# Mutating a minibinder against rice aldehyde oxidase 4

The target is the FAD-binding PCMH-type domain of probable aldehyde oxidase 4 from Oryza sativa subsp. japonica.

Target sequence: ISGPREGWYCPKSIKQYYKLVNSGLFSESSVKVVVGNTSTGVYKDQDLYDKYIDIAGIPELSAIVRKDKGIEIGAATSISRTIEILNQESELTSSPNGSVVFRKLAEHMSKVASPFVRNTASIGGNIILAHKYPFRSDIATILLGAAATVNLQVSSKTLHVNLEQFLEQPPLDHSTLLLSIFIPHWAS

Starting binder: SRLEHIKEMLKGKEKLLKEFIEILKKLKKGSKEYKEQLKAVEYLYRRIEQIRKAKKIVKEIFGL

Predicted complex (target, then binder):
């Protein structure tokens, strides 16, 4: 038997997530929401949490949706995959200025961190970190420049909030789930 | 435009930073209130730096 991960929970749907969160298991516990790749990577000299909720298995958080006014990228999408999506979107956009904008965004994101970090870290996880601990030259800064917005799940409600407004709010607790990031097409 | 929006946001936060610093000057150094206000000043300064970097990125993205 591999060693158990006490306090480690892997909901497979948004419904399961809220059933878990509302169960009372976390009322006296510190809780961290993670995406997959931190199963062994809790930094002992940094923040330690009583309980962890791994949301990598929730399908909605991996969805990529092209919309008329932009592209919606699920929060569990890796930084590396996000760069690929933006390059693909730049080729599909009929507006020359929109094509340049997506390509430039991908270029800026390619300079963030290492290839290893970009392949393992999620776009949503980076934004949550920037929300809690402001830092320079990161994905959140690039997305702020692009007028990105975020979709949040709060219990039964979905909220759509611009990124600058989101970053000005207090850090999220486990009652709020970052679902996706929306990057608008730019016509001019 | 996005650049104009970022400029307005930055101007507002720079004004707020000046107000936060004036409050800090009126507090007793070493007090709990001073330490809390200093943290608020430092946080706001870091946010302003982030927005300044976003402004540079917007100029590069839009060729301005």

All structures and binding changes here are computed predictions, not laboratory measurements.

## R2E

Arg2, in helix 1 of the 64-residue binder, forms a salt bridge with the target's Glu164 (all three-digit positions belong to the target). It also hydrogen-bonds to the backbone of Leu144 and Gly145 and rests against Ala147 and Trp186. What happens when its charge is reversed?

The mutant greatly underperforms the parent in silico and is dropped. No reliable complex is predicted, but a glutamate here would plausibly repel Glu164 and suit its nonpolar neighbors poorly.

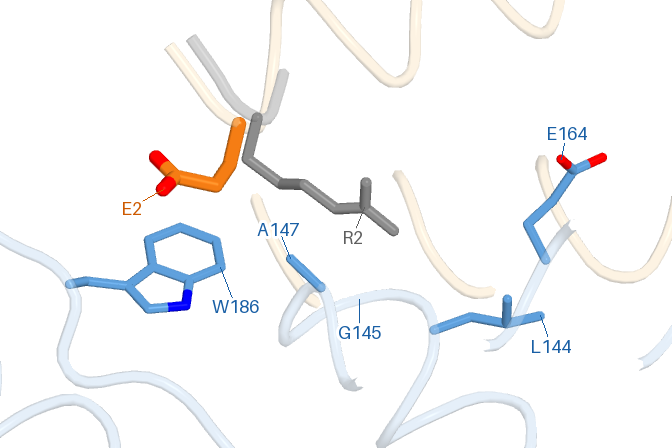
R2E beside target Leu144, Gly145, Glu164 and Trp186, with the old side chain gray, the new one orange and target residues blue. Dashes in these pictures mark polar contacts in a single prediction; only those that persist from model to model count as bonds in the text.

## F62N

Near the end of helix 2, binder Phe62 lies against target Val101 and Trp186. How does a small, polar asparagine compare?

It roughly matches the parent in silico and is not kept. Asn62 only grazes Trp186, but binder Val58 and Ile61 now touch that ring, which may compensate. Meanwhile, Ile61 loses Leu105, and binder Arg47 loses a hydrogen bond to the Leu167 backbone.

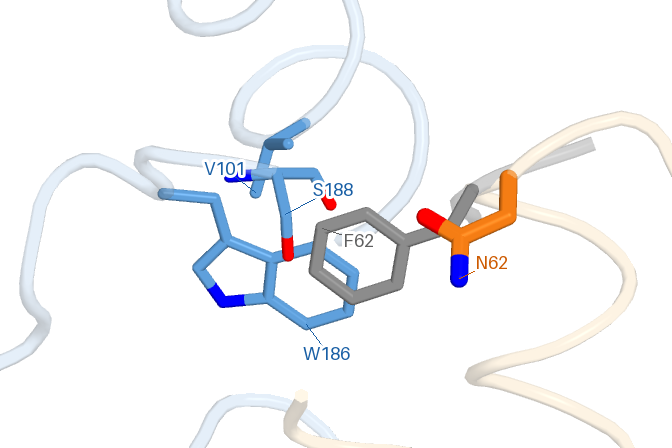
F62N with target Val101, Trp186 and Ser188.

## I57Q+E60W+I61V

Along binder helix 2, Ile57 touches target His108, Thr141 and Ile142, Glu60 hydrogen-bonds to His108, and Ile61 sits against Val101, Lys104 and Leu105. What comes of making the first polar, the second aromatic and the third shorter?

In silico, the mutant underperforms by a wide margin, so the parent stays. Trp60 reaches Lys104, Glu107 and His108, but Gln57 loses Thr141, and Val61 trades Val101 and Leu105 for Trp186. Poorer hydrophobic packing is a likely cause, though no single mutation can be blamed.

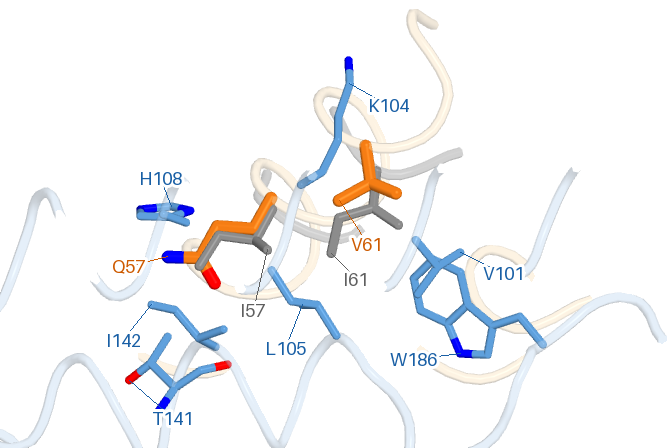
I57Q and I61V among target Val101, Lys104, Leu105, His108, Thr141 and Ile142.

## R2P+Q50K+E60D

Binder Arg2 pairs with target Glu164, while Gln50 and Glu60 in helix 2 hydrogen-bond to Thr141 and His108, respectively. How do proline, lysine and aspartate fare in their places?

They underperform heavily in silico and are set aside. The binder's placement is too uncertain to read contacts from. Proline cannot reproduce arginine's side-chain bonds, which may contribute.

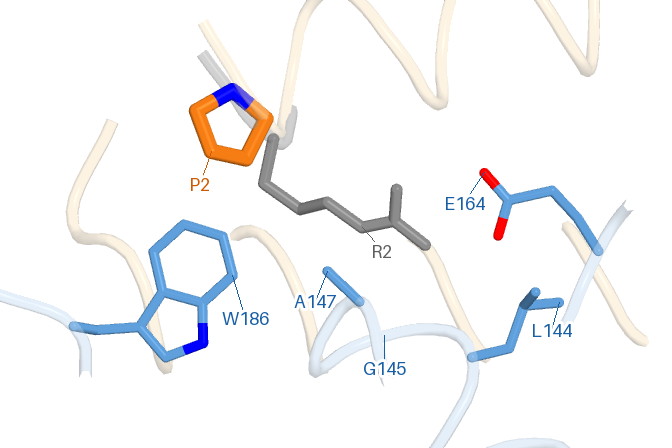
R2P, overlaid on the parent's pose, near target Leu144, Gly145, Glu164 and Trp186.

## E60D

Binder Glu60 hydrogen-bonds to target His108. What does shortening it by one carbon do on its own?

This mutant outperforms the parent in silico and replaces it. Asp60 keeps the His108 bond and adds a salt bridge to Lys104, apparently outweighing the nearby like charge of Glu107. The previous mutant's loss therefore probably comes from R2P, Q50K or both.

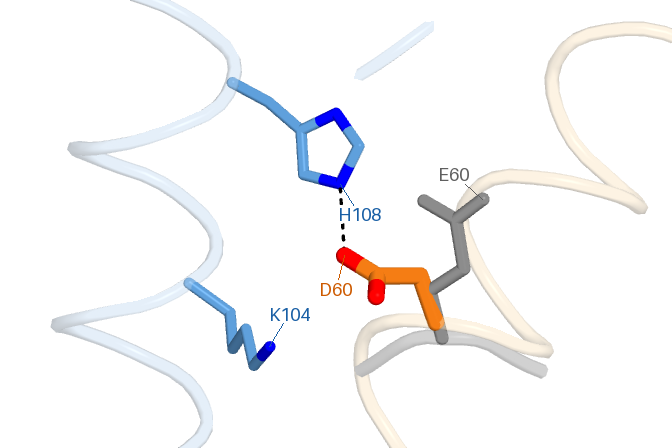
E60D with target Lys104 and His108.

## Y43R

In the new parent, Tyr43 of helix 2 leans on target Pro134 and hydrogen-bonds to the backbone of His131 and Leu167. What if a flexible, charged arginine replaces the ring?

The result is about level in silico, and the parent is retained. Arg43 merely brushes those residues and Gln169, and binder His5 loses its hydrogen bond to Glu164. The tyrosine's contacts seem to matter less than their appearance suggests.

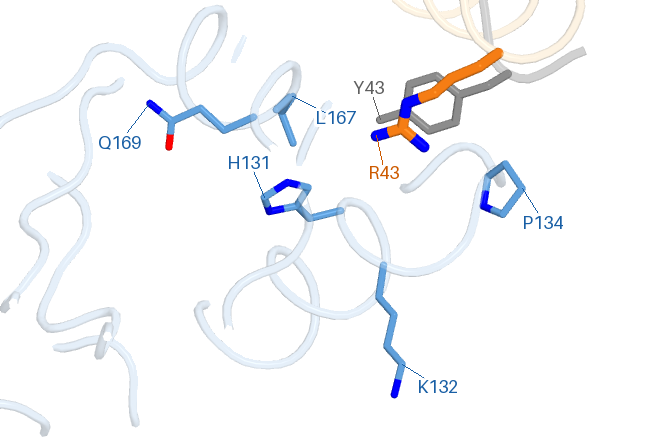
Y43R near target His131, Pro134, Leu167 and Gln169.

## Q50F+V58I+D60N

On binder helix 2, Gln50 bonds to target Thr141, Val58 covers Gly145, and Asp60 engages Lys104 and His108. What follows from two larger hydrophobic side chains and a neutral amide?

The combination underperforms severely in silico and is discarded, with no trustworthy bound arrangement. Asparagine cannot keep the salt bridge, phenylalanine cannot keep the hydrogen bond, and isoleucine might crowd Gly145. Any of these could contribute.

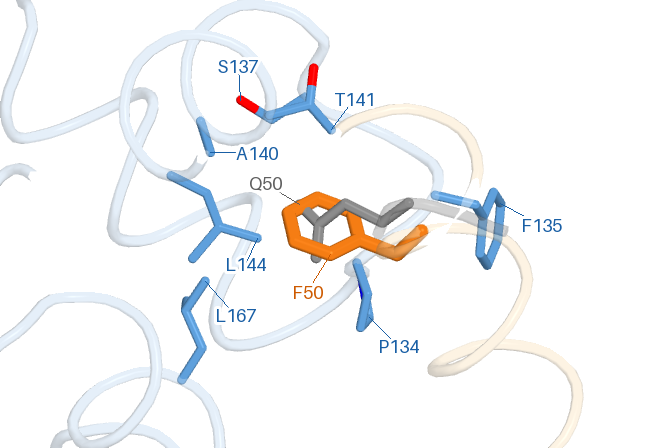
Q50F with target Pro134, Phe135, Ser137, Thr141 and Leu144.

## I6Y+R47H

Binder Ile6, in helix 1, hardly reaches target Leu144 and Gly145. Arg47, in helix 2, touches Pro134 and Leu167 and bonds to the latter's backbone. How do rings at both positions fare?

They underperform in silico, leaving the parent in place. Tyr6 bonds to the Leu144 backbone, and His47 touches Phe135 instead of arginine's partners. Binder Arg2 also loses Trp186, and Arg46 loses Pro134. The new contacts may not repay these losses.

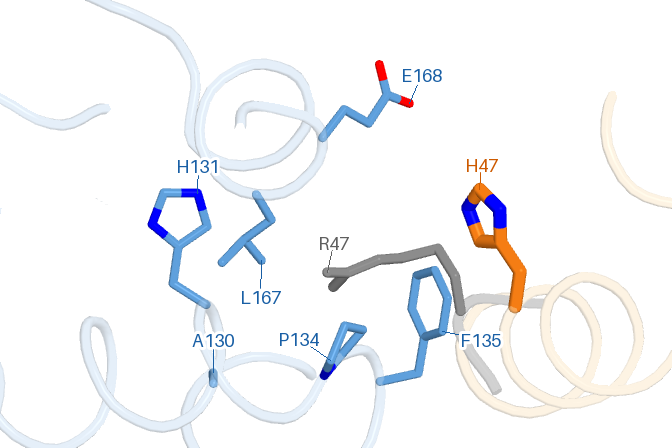
R47H near target Pro134, Phe135, Leu167 and Glu168.

## R2F+R46Q+Q50N

Binder Arg2 bonds to target Leu144, Gly145 and Glu164. In helix 2, Arg46 lies along Pro134 and Phe135, and Gln50 bonds to Thr141. What happens when both arginines become neutral and the glutamine shortens?

The mutant far underperforms its parent in silico and is not carried forward. Without a dependable model of the complex, contacts cannot tell us which mutation is responsible.

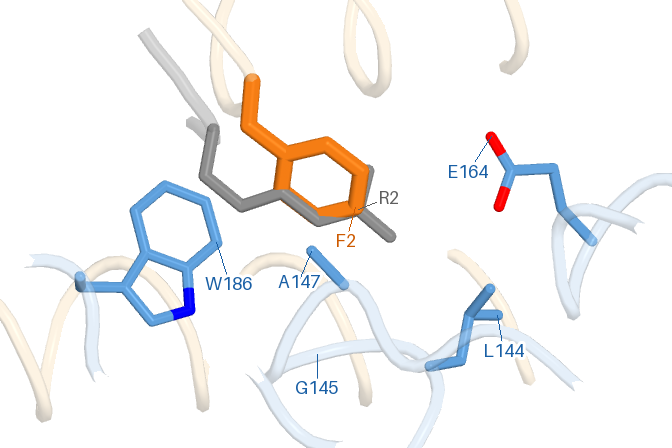
R2F with target Leu144, Gly145, Ala147, Glu164 and Trp186.

## Y43R+L44A

Binder Tyr43 contacts target His131, Pro134 and Leu167, while its neighbor Leu44 has no lasting target contact. What does trimming that leucine do alongside Y43R?

Performance in silico is essentially unchanged, and neither mutation is kept. Neither new side chain holds on to the target, though binder Arg47 gains a salt bridge with Glu168. Leu44 appears dispensable here.

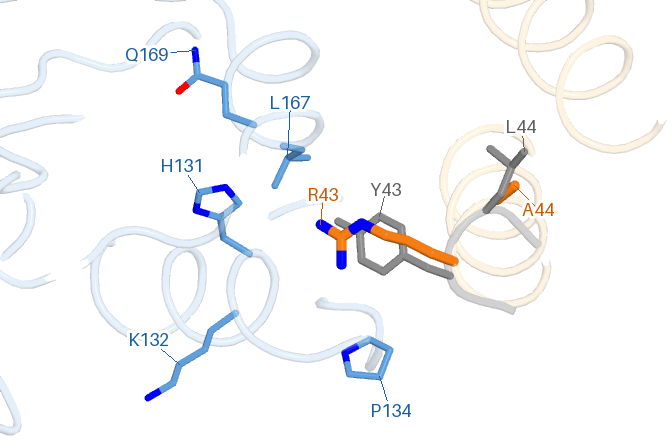
Y43R+L44A near target His131, Pro134, Leu167 and Gln169.

## M9L+Q50K+F62A

Binder Met9, in helix 1, rests on target Glu164, while Gln50 bonds to Thr141 and Phe62 touches Val101 and Trp186. How do leucine, lysine and alanine compare?

Together they underperform in silico, so the parent stands. Leu9 still touches Glu164, but Lys50 leaves Thr141 to bond to the Phe135 backbone, and Ala62 makes no stable contact. Since F62N is tolerated, suspicion falls on a positive lysine near target Arg136, although this mutant does not isolate it.

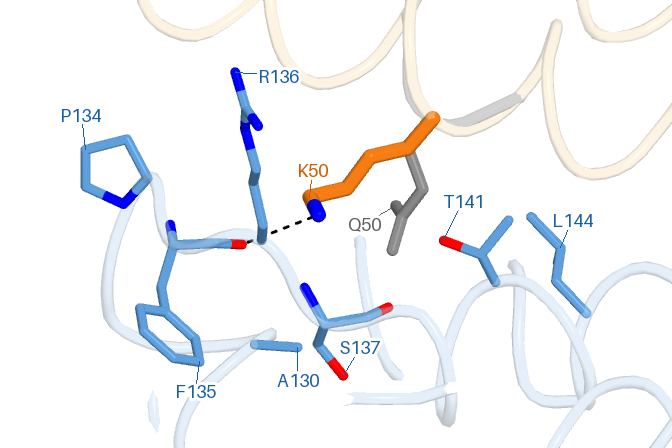
Q50K with target Phe135, Arg136, Ser137 and Thr141.

## Y43R+R47L

Binder Tyr43 and Arg47 sit one helical turn apart, each touching target Pro134 and bonding to the Leu167 backbone. What if the first becomes arginine and the second leucine?

The pair outperforms in silico and becomes the parent. Leu47 nestles against Leu167 and Glu168, while Arg43 bonds to the backbone of Glu168 and Gln169 and reaches Pro170. Binder Gln50 gains a bond to the Ser137 backbone, though Arg2 and His5 lose their links to Glu164. Because Y43R alone changes little, R47L seems to make the difference, perhaps through nonpolar packing or by letting Arg43 settle elsewhere.

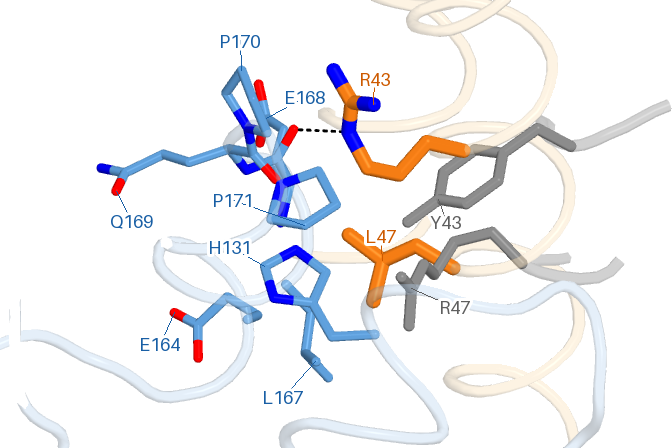
Y43R+R47L along target Leu167, Glu168, Gln169 and Pro170.

## F20Y+R46K+F62L

Binder Phe20, in helix 1, just skims target Glu168. Arg46 touches Pro134, and Phe62 meets Val101 and Trp186. What do three conservative mutations add up to?

In silico they outperform the parent, and all are carried forward. The added hydroxyl of Tyr20 bonds to Glu168, while Lys46 bonds to the backbone of Ala130 and Tyr133 and lies against Arg136. Leu62 retains Trp186, now joined by binder Val58, and Leu47 extends to Leu144 and Glu164. Both the new bonds and the broader packing may help.

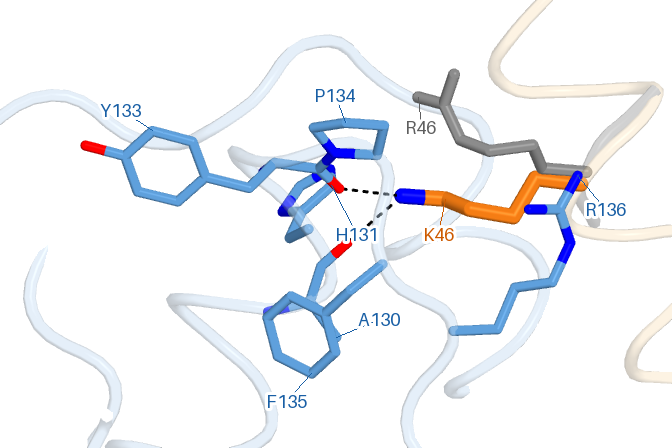
R46K with target Ala130, Tyr133, Pro134 and Arg136.

## R2M+K46I+Q50E+K53D

Binder Arg2 bonds to the target backbone at Leu144 and Gly145, and Lys46 at Ala130 and Tyr133. Gln50 bonds to Ser137 and Thr141, while Lys53, a turn further along, scarcely reaches Thr141. What happens when three positive charges go and two negative ones arrive?

The mutant outperforms in silico and takes over as parent. Asp53 forms a salt bridge with Arg136, and Glu50 lies against that arginine while keeping the Ser137 backbone bond. Ile46 touches Pro134 and Arg136, and Met2 finds the nonpolar Val101 and Trp186. Binder Arg43 gives up its backbone bonds. A more acidic helix probably complements Arg136, but the four mutations cannot be credited separately.

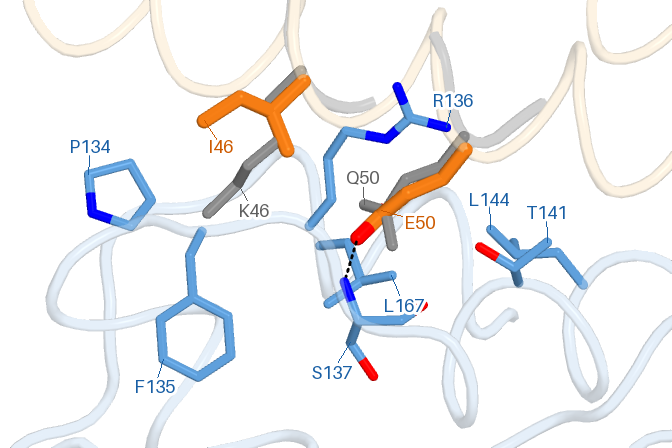
Q50E and K46I beside target Pro134, Arg136, Ser137 and Thr141.

## M2I+K13H+R43V+I61V

In binder helix 1, Met2 touches target Val101 and Trp186, and Lys13 meets Glu164 and forms a salt bridge with Glu168. In helix 2, Arg43 lies on Pro170 and Pro171, and Ile61 on Val101, Lys104 and Leu105. What does shortening the reach of all four do?

It leaves a mutant that underperforms drastically in silico, so the parent remains. No credible complex emerges. Weakening the Glu168 salt bridge or the packing at position 61 could explain this, but neither is tested alone.

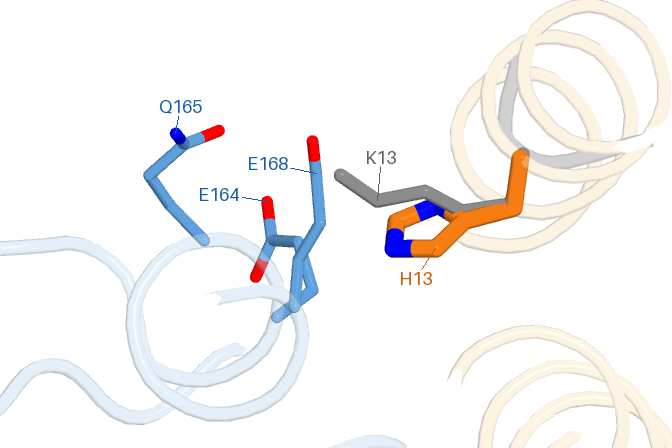
K13H, overlaid on the parent's pose, with target Glu164, Gln165 and Glu168.

## The resulting design

The best design carries R2M+F20Y+Y43R+R46I+R47L+Q50E+K53D+E60D+F62L. It far outperforms the starting binder in silico, and its interface is predicted with confidence.

Final binder: SMLEHIKEMLKGKEKLLKEYIEILKKLKKGSKEYKEQLKAVERLYILIEEIRDAKKIVKDILGL

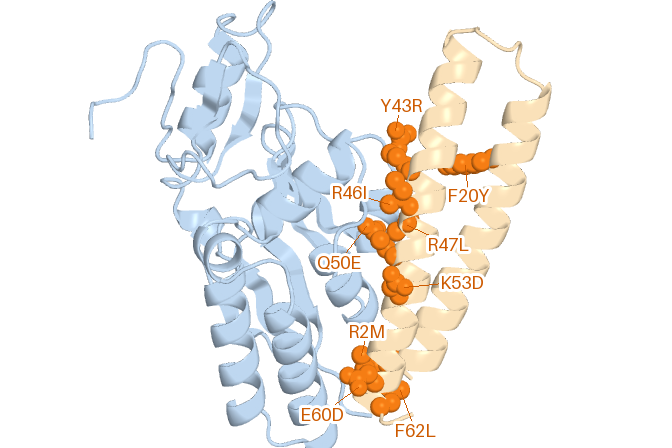
The final complex, with the target pale blue, the binder pale orange and side chains that differ from the start as orange spheres.

## What does this target want from a binder?

The predictions favor a hydrophobic stripe along binder helix 2: Leu47 against target Leu144 and Leu167, Ala54 against Thr141 and Leu144, Ile57 against His108 and Ile142, Val58 over Gly145, and Ile61 against Val101 and Leu105. Binder Met2 and Ile46 extend this packing to Trp186 and Pro134, respectively.

Around the stripe, they favor complementary polar groups. Binder Asp60, facing Lys104 and His108, is the only gain shown by a single mutation. Acidic Glu49, Glu50 and Asp53 surround target Arg136, while binder Lys13 and Tyr20 engage Glu168. Binder positions 43, 44 and 62 tolerate some change.

The predictions argue against glutamate at binder position 2. Less certainly, because these mutations come only in combinations, they disfavor lysine, phenylalanine or asparagine at 50, a polar residue at 57, valine at 61, and losing the charge at 13 or 60.